Student: My target is a PX domain-containing protein from Clupeocephala, and my starting design is a minibinder of 68 residues.
Target sequence: MQEFTGVWVRDPRIQKEDFWHAYMDYEICIHTNSLAFTKKSSCVRRRYSEFVWLRKKLQENAMLITHLPRLPPKNPFFSLNNAREIGARMEGLRKFLEEVVHSPVLLSDSCLHLFLQSQLSVKKIEACAEGRSRYTVSEAIHSFASGNKRFESQSEESMEEEDDMHCESE
Starting binder: MSEKERLIAKVVRALEESKGNMSIPEFKKLLEEVGKETRDEKVAEAVAEEGKKIYLALLREVMRRAAQ

The predicted pose of the binder on its target:
């Protein structure tokens, strides 16, 4: 039986209606037969700064790895250019994740699984992975649909950066 | 044509002339310069809000194309 894990990065969207704090996120989908994953299929939304955080956490947790895959370039000045630039970023994010999920060392990282299959903010991912939350990694990934408020009640605005649609302050 | 409508038209023209090369910081500068063409703060604010809606609508269309 051949093990497989498929990764997709798709459906870019602009979030938040306040123009100066709007950001872009992407739908990250996993489809797999691997027992390493809690769910066989999942979709969550993540923004570029969360990928930067993830790469940093993977590097910290697996200090012996010298060839961690790279992220596509940080582009702080998204413009009305054609879809090609957005598509190139999405393909770069997909390639990053594909390399990560096919690395046995990185695949053991709880932050990776929470990033891919939970709706937790990066701060809540850290807390859960370090045993500082009321719920386990498995519980966070199996959270009820959008109605499970106990996993989503904490602050969501601490991750603002200039890496997406950020504008200069007034 | 009202002053507000005239200033919004300037924003739209600038977006069209940029041919999709106007970044968020450049757009902010555009709104600031257009806003200086009126002494009525309510007009300047209305122009900026409408300009932001237009910019976001254009960007969302680019994202739809990128998802295909």
């Amino acid at each position: 039986m051949q093990e497989f894990t498929g990764v997709w990065v798709r459906d870019p969207r602009i979030q938040k209606e306040d123009f100066w704090h709007a950001y872009m996120d992407y739908e990250i989908c996993i489809h797999t037969n691997s027992l390493a994953f809690t769910k066989k299929s999942s979709c969550v939304r993540r923004r570029y700064s969360e990928f930067v955080w993830l790469r940093k956490k993977l590097q910290e947790n697996a200090m012996l790895i010298t060839h961690l895959p790279r992220l596509p370039p940080k582009n702080p000045f998204f413009s009305l250019n054609n879809a090609r630039e957005i598509g190139a970023r999405m393909e770069g994010l997909r390639k990053f994740l594909e390399e990560v999920v096919h690395s046995p060392v990185l695949l053991s990282d709880s932050c990776l699984h929470l990033f891919l299959q939970s709706q937790l903010s990066v701060k809540k991912i850290e807390a859960c992975a370090e045993g500082r939350s009321r719920y386990t990694v498995s519980e966070a990934i199996h959270s009820f649909a959008s109605g499970n408020k106990r996993f989503e009640s904490q602050s969501e605005e601490s991750m603002e950066e200039e890496d997406d649609m950020h504008c200069e302050s007034e | 044509m009202s002053e507000k409508e005239r200033l919004i038209a300037k924003v739209v023209r600038a977006l069209e002339e940029s041919k999709g090369n106007m970044s968020i910081p450049e757009f902010k500068k555009l709104l600031e310069e257009v806003g200086k063409e009126t002494r009525d703060e309510k007009v300047a604010e209305a122009v900026a809000e409408e300009g932001k809606k237009i910019y976001l609508a254009l960007l969302r269309e680019v994202m739809r194309r990128a998802a295909q």
How does this design sit on the target, and how far can I trust what you tell me?

Tutor: Every structure and every verdict on binding here comes from computation, not from a measurement, so whether any of these designs really binds is unknown. In the model, the binder uses one loop and two helices. The loop's Gly20 makes backbone hydrogen bonds with the target's Leu80 and Asn81. On helix 2, Ile24 and Lys28 rest on the target's Trp20, and Phe27 on its Phe19. Helix 3 contributes the most: Lys52, Tyr55 and Leu56 reach Phe19, Leu58 and Leu59 touch Leu80, Val62 meets Asn82 and Ala83, and Met63 sits among Pro12, Ile14, Met24 and Ile86. Ala66, near the end of that helix, lies against Ala83 and Ile86. The target surface is therefore mostly greasy and aromatic, with an asparagine-rich edge at Asn81 and Asn82. The starting design is our first template.

Student: Would arginine in place of Ala66, on helix 3, likely compromise the hold of the binder on the target?

Tutor: Yes, the prediction is a weaker hold, so the template stays as it is. Ala66 is a small side chain against the target's Ala83 and Ile86. The model gives no trustworthy placement for Arg66, so its new contacts can't be read. A likely reason is that a long, charged chain suits this small, nonpolar patch poorly.

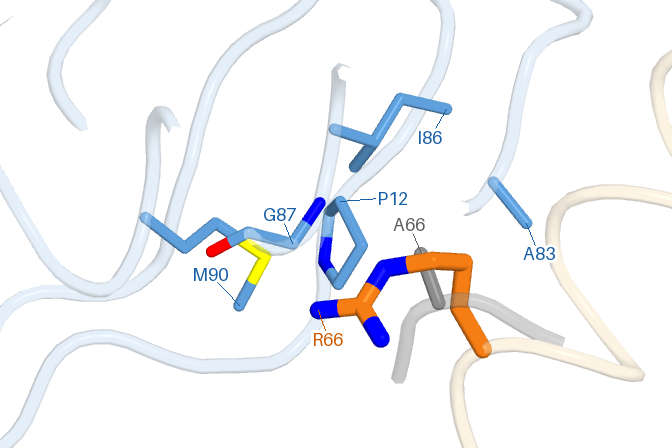
Arginine in place of Ala66, with the old side chain gray, the new one orange, and the target's Pro12, Ala83, Ile86, Gly87 and Met90 blue. Each close-up shows one of several predicted models, with close polar atoms joined by dashes; the discussion ignores those that don't recur across predictions.

Student: Can you tell me whether the mutant with glutamine in place of Tyr55 is better, worse, or the same as the template for binding the target?

Tutor: Worse, by prediction, and the template is kept. Tyr55 is in the middle of helix 3, where its ring lies against the target's Phe19 and Leu80. Gln55 isn't positioned reliably enough to say what it touches. The loss probably reflects swapping an aromatic ring for a polar chain beside two hydrophobic residues.

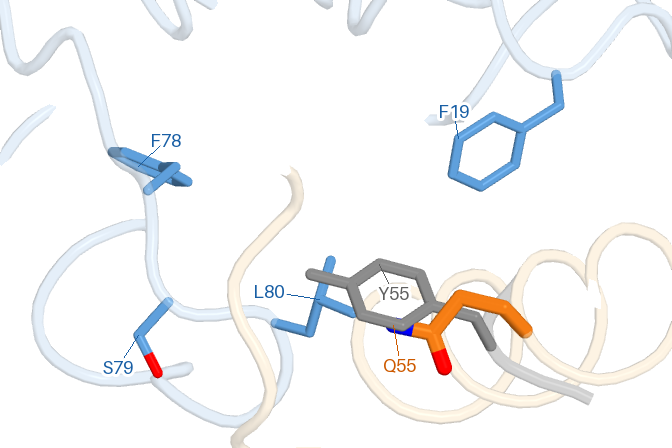
Glutamine in place of Tyr55, near the target's Phe19, Phe78, Ser79 and Leu80.

Student: Next is a double mutant: arginine in place of Lys52 and alanine in place of Val62, both on helix 3. Does the pair push the affinity up or down?

Tutor: Neither direction, it seems; predicted affinity is about the same, and the template doesn't change. Arg52 keeps Lys52's contacts with the target's Phe19 and Trp20. Val62 touched Asn82 and Ala83, whereas Ala62 only grazes Leu80. Elsewhere, the binder's Arg60 gains a hydrogen bond to the backbone of the target's Lys16, while Phe27 loses Phe19 and Lys28 loses Trp20. Those gains and losses may roughly cancel, but the pair can't show what either mutation does alone.

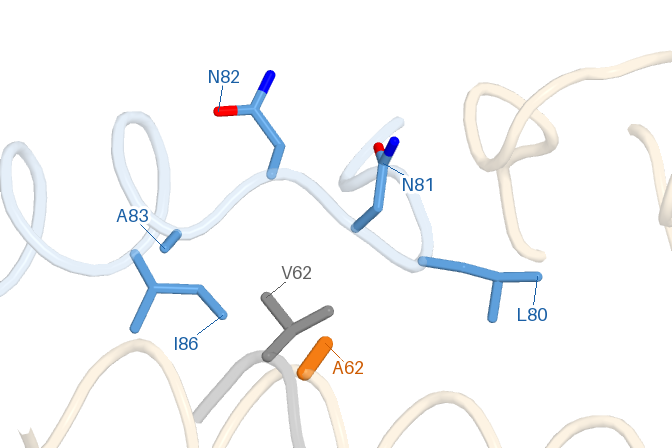
Alanine in place of Val62 in the double mutant, with the target's Leu80, Asn81, Asn82, Ala83 and Ile86.

Student: Then take one of them by itself. Does alanine in place of Val62 leave binding unchanged?

Tutor: No, predicted binding goes up, and this mutant becomes the new template. Val62 met the target's Asn82 and Ala83; Ala62 meets both and adds Asn81. The smaller side chain may let the helix settle more closely here. Since the same mutation brought no gain alongside Arg52, that arginine may have carried a cost, though it hasn't been tested alone.

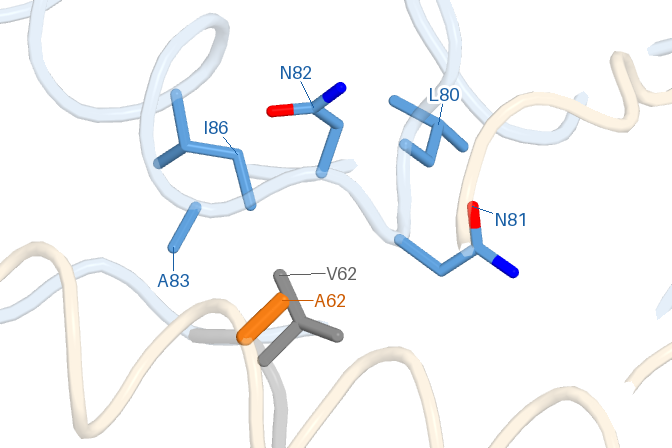
Alanine in place of Val62 as a single mutation, beside the target's Leu80, Asn81, Asn82, Ala83 and Ile86.

Student: Over on helix 2, would ordering leucine in place of Phe27 give me a better binder than I have now?

Tutor: No, a worse binder is predicted, so the template with Ala62 stands. Phe27 lies on the target's Phe19, and Leu27 still does. The contact survives, so the list of contacts doesn't explain the drop. Losing an aromatic ring next to an aromatic partner is one possible reason.

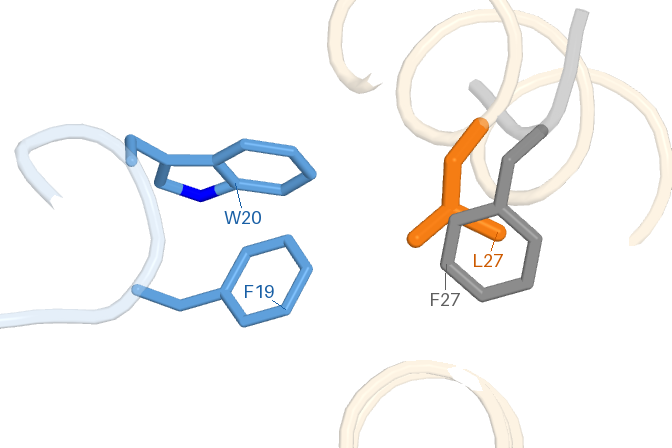
Leucine in place of Phe27, facing the target's Phe19 and Trp20.

Student: One turn further along that helix: up, down, or flat for binding after serine in place of Lys28?

Tutor: Down, and by a large margin in the prediction; the template is unchanged. Lys28 stretches across the target's Trp20. Ser28 has no dependable modelled position. Serine is much shorter, so it probably can't cover the tryptophan as lysine does.

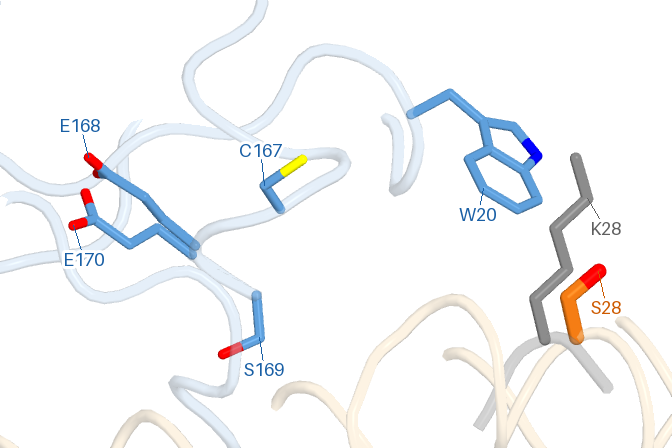
Serine in place of Lys28, with the target's Trp20, Cys167, Glu168, Ser169 and Glu170 drawn.

Student: Would histidine in place of Lys52 likely compromise the hold of the binder on the target?

Tutor: Yes, severely, according to the prediction, and the template remains. Lys52 starts the contact stretch of helix 3 and lies over both Phe19 and Trp20 of the target. The model is too unsure of His52 to assign it contacts. Histidine is shorter than lysine and mostly uncharged at neutral pH, so what's missing may be a long, positively charged chain.

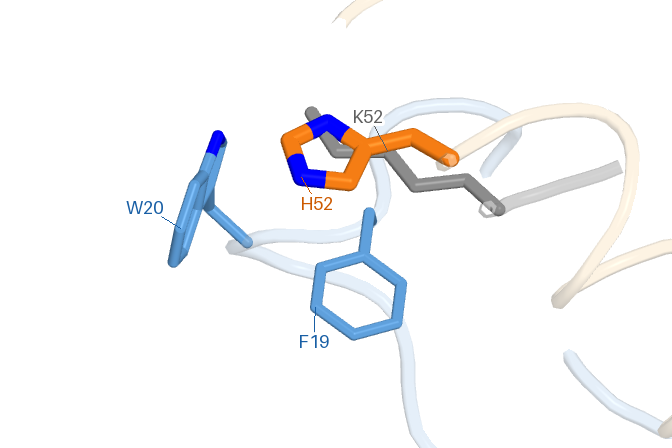
Histidine in place of Lys52, opposite the target's Phe19 and Trp20.

Student: Back to the far end of helix 3. Is the mutant with valine in place of Ala66 better, worse, or the same as the template?

Tutor: Worse, as predicted, so Ala66 stays in the template. Alanine touches the target's Ala83 and Ile86; Val66 touches those two plus Gly87 and Met90. More contacts come with a poorer result, so the contacts alone don't account for it. As with Arg66, the added bulk may be what this spot tolerates badly.

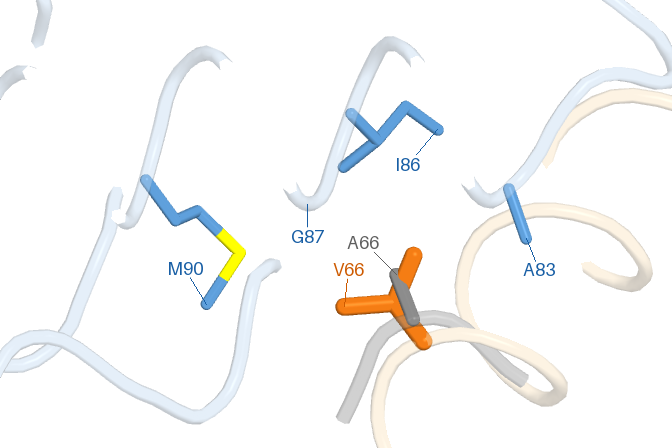
Valine in place of Ala66, near the target's Ala83, Ile86, Gly87 and Met90.

Student: Now two mutations together: arginine in place of Lys28 on helix 2, and glutamine in place of Leu58 on helix 3. Is affinity pushed up or down?

Tutor: Up, in the prediction, and this double mutant is the new template. Arg28 stays on the target's Trp20, as Lys28 did. Leu58 only brushed Asn81, and Gln58 does the same, while the binder's Tyr55 picks up a contact with Asn81. A polar glutamine plausibly suits the neighborhood of a polar asparagine, but the mutations came together, so neither can claim the gain.

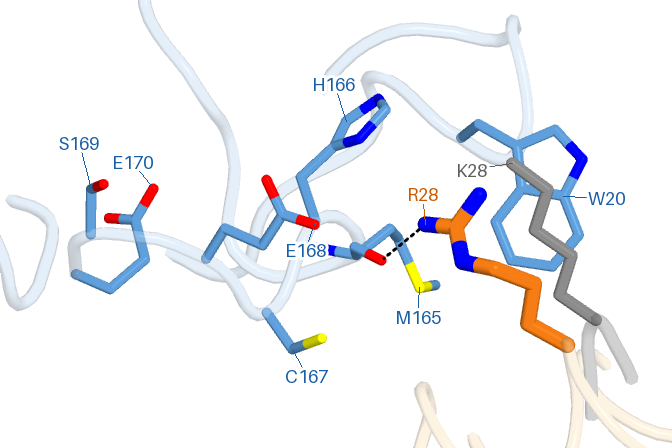
Arginine in place of Lys28, with the target's Trp20, Met165, His166, Cys167, Glu168, Ser169 and Glu170.

Student: Does the pair of valine in place of Asn21, in the loop, and methionine in place of Ile24, at the start of helix 2, leave binding unchanged?

Tutor: Yes, about unchanged by prediction, and the template isn't replaced. Asn21 had a hydrogen bond to the target's Asn82; Val21 can't make one with its side chain and merely skims Asn81 and Asn82. Ile24 touched Trp20 and Met165, and Met24 keeps both while adding Phe19. The polar loss may be offset by the extra hydrophobic contact, though the pair doesn't prove that.

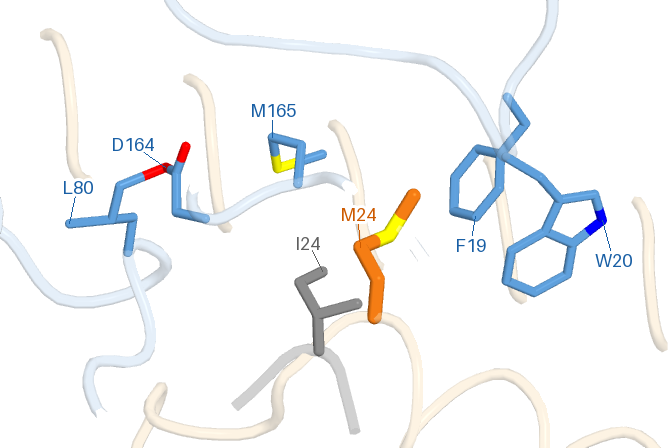
Methionine in place of Ile24, with the target's Phe19, Trp20, Leu80, Asp164 and Met165.

Student: Would ordering valine in place of Leu59, on helix 3, give me a better binder than I have now?

Tutor: Yes, a better binder is predicted, and it becomes the template. Leu59 rests on the target's Ile14 and Asn81; Val59 holds both and adds Leu80. Around it, the backbone of the binder's Met22 gains a hydrogen bond to Asn81, and Arg65 gains a contact with Ala83. The smaller hydrophobic chain may simply fit better here.

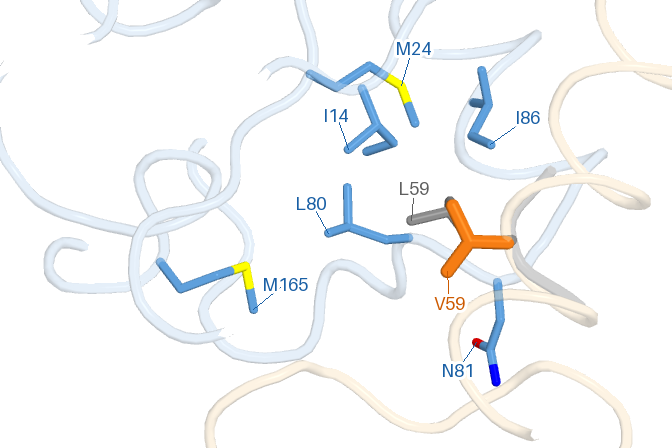
Valine in place of Leu59, with the target's Ile14, Met24, Leu80, Asn81, Ile86 and Met165.

Student: Up, down, or flat: binding after serine in place of Arg28 together with arginine in place of Lys52?

Tutor: Down, with a large predicted loss, so the template holds. Arg28 lay on the target's Trp20, but Ser28 only just reaches Phe19. Arg52 keeps Lys52's contacts with Phe19 and Trp20. The binder's Ile24, Phe27 and Leu31 all lose Trp20. Serine's short reach is the likelier culprit, given the earlier Ser28 result, but this pair doesn't separate the two.

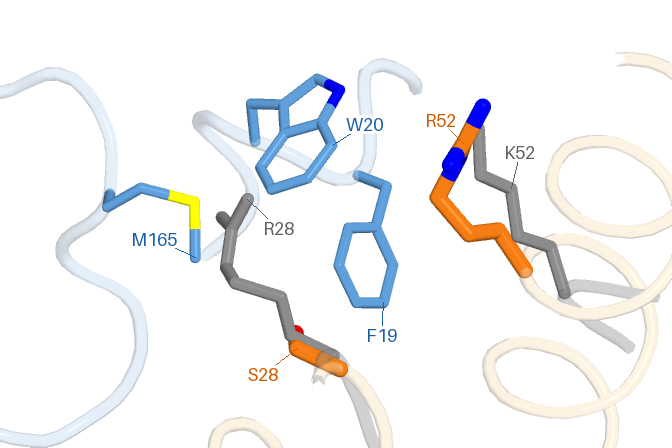
Serine in place of Arg28 and arginine in place of Lys52, around the target's Phe19, Trp20 and Met165.

Student: Would lysine in place of Gly20, in the loop, plus leucine in place of Phe27, on helix 2, likely compromise the hold on the target?

Tutor: Unlikely; the hold is predicted to tighten, and this pair enters the template. Lys20 keeps the backbone hydrogen bond to the target's Asn82 and adds a side-chain contact with Asn81. Leu27 still covers Phe19 and Trp20, as Phe27 did. Pro25 gains Phe77, while Tyr55 gives up Phe19. Leucine looked unfavorable earlier, so its effect may depend on the surrounding residues, but this pair doesn't isolate it.

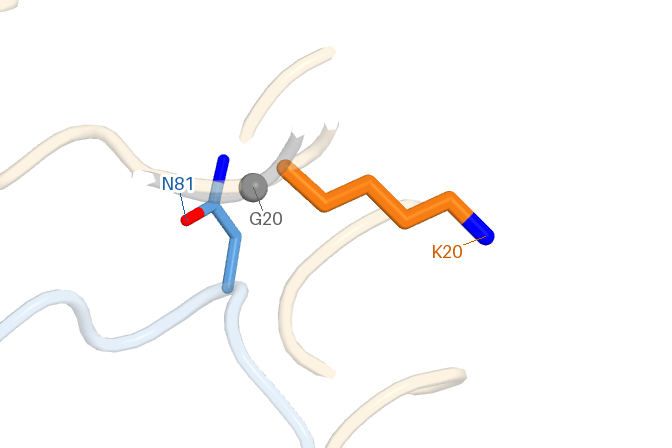
Lysine in place of Gly20, beside the target's Asn81.

Student: Then let me undo half of it. Is the mutant with glycine in place of Lys20 better, worse, or the same?

Tutor: About the same, by prediction, and the template keeps Lys20. Gly20 loses the side-chain contact with the target's Asn81 but retains the backbone hydrogen bond to Asn82. The lysine side chain therefore seems to add little. That points to Leu27 as the main source of the previous gain, in this context at least.

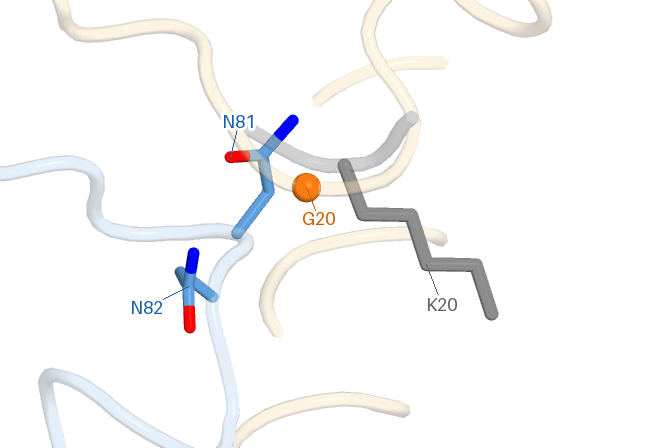
Glycine in place of Lys20, with the target's Asn81 and Asn82.

Student: What about glutamate in place of Lys20 combined with glutamine in place of Arg28: does affinity go up or down?

Tutor: Neither, as far as the prediction shows, and the template is retained. Glu20 keeps both the contact with the target's Asn81 and the backbone hydrogen bond to Asn82, despite its reversed charge. Gln28 still lies on Trp20. At position 28, reach may matter more than charge, since glutamine is longer than serine but uncharged.

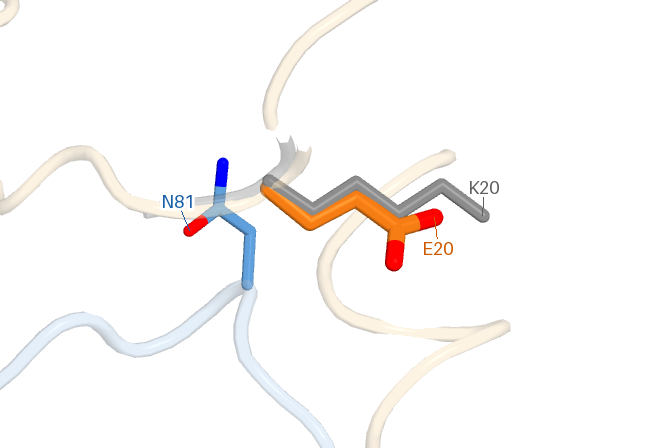
Glutamate in place of Lys20, next to the target's Asn81.

Student: Does glutamine in place of Val59 with leucine in place of Ala62, both on helix 3, leave binding unchanged?

Tutor: No, predicted binding goes down sharply, and the template stays put. Val59 touches the target's Ile14, Leu80 and Asn81, and Ala62 touches Asn81, Asn82 and Ala83. Neither replacement is placed with confidence. Polarity at 59 and bulk at 62 both look like poor matches, but the pair can't divide the blame.

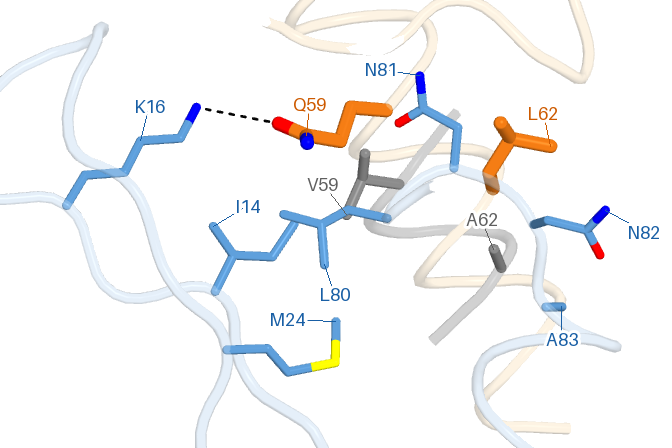
Glutamine in place of Val59 and leucine in place of Ala62, with the target's Ile14, Lys16, Met24, Leu80, Asn81, Asn82 and Ala83.

Student: Would ordering phenylalanine in place of Met22, in the loop, along with leucine in place of Lys52, give me a better binder?

Tutor: No, a far worse one is predicted, so the template survives. The backbone at Met22 bonds to the target's Ser79 and Asn81; at Phe22 only the Asn81 bond remains. Leu52 still touches Phe19 and Trp20, but Lys20 loses its backbone bond to Asn82, and Ile24 loses Phe19. Losing the positive charge at 52 may contribute, though the two mutations aren't separated.

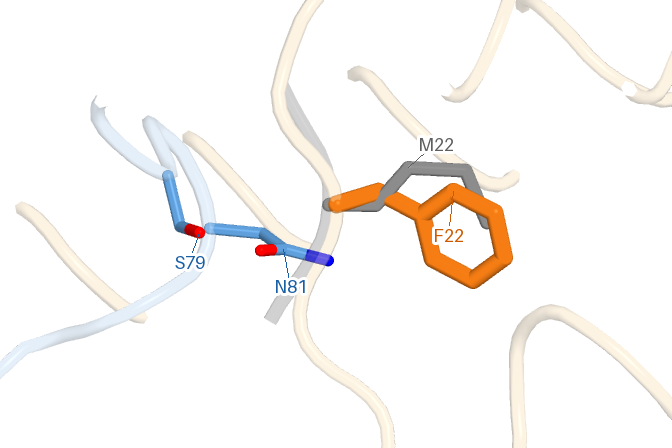
Phenylalanine in place of Met22, near the target's Ser79 and Asn81.

Student: And arginine in place of Lys20: up, down, or flat?

Tutor: Flat, by prediction, leaving the template alone. Arg20 drops the side-chain contact with the target's Asn81 yet keeps the backbone hydrogen bond to Asn82. That bond is common to every residue modelled here, which may be why the side chain matters so little.

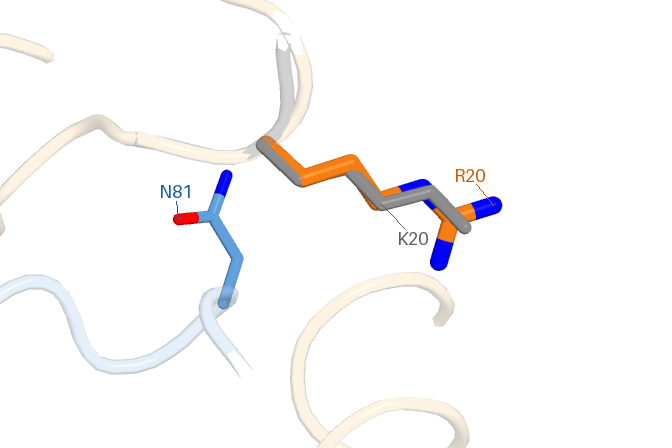
Arginine in place of Lys20, with the target's Asn81.

Student: So which design comes out on top, and what does this target want from a binder?

Tutor: The best is the template that gained Lys20 and Leu27, and it is predicted to be far better than the starting design.
Final binder: MSEKERLIAKVVRALEESKKNMSIPELRKLLEEVGKETRDEKVAEAVAEEGKKIYLAQVREAMRRAAQ
It carries Lys20, Leu27, Arg28, Gln58, Val59 and Ala62.

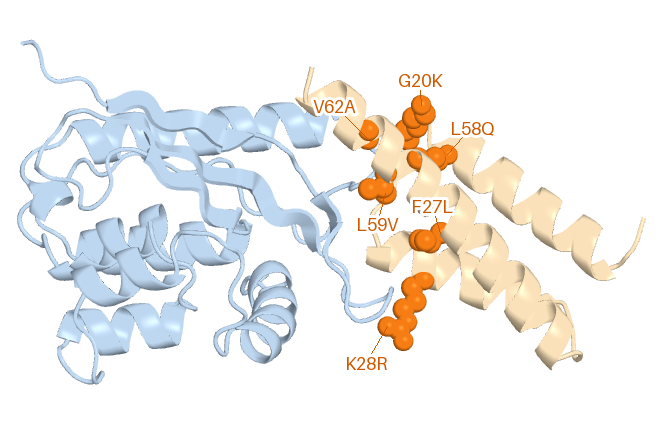
The whole final complex, target pale blue and binder pale orange, with the side chains that differ from the start as orange spheres.

Tutor: The predictions favor covering the target's Phe19 and Trp20 from two helices. Position 28 wants a chain long enough to lie on Trp20: lysine, arginine and glutamine all serve, while serine goes with large losses. Position 52 favors lysine. Histidine is far worse there, leucine fell in a pair, and arginine remains unsettled because it was never tried alone. Position 55 favors tyrosine over glutamine. Position 27 needs a hydrophobic side chain, but whether phenylalanine or leucine is preferred appears to depend on the rest of the design.

Along the target's Ile14, Leu80 to Ala83 and Ile86, helix 3 does best with compact, nonpolar residues: valine at 59, alanine at 62 and alanine at 66. Avoid extra bulk at 66, and be wary of polarity at 59 or a larger chain at 62. Glutamine at 58 is compatible with Asn81, though its own share of the gain is unknown. In the loop, preserve the backbone hydrogen bonds to Ser79, Asn81 and Asn82; the side chain at 20 is nearly free to vary. Finally, don't simply count contacts: valine at 66 touched more of the target and was still predicted to be worse.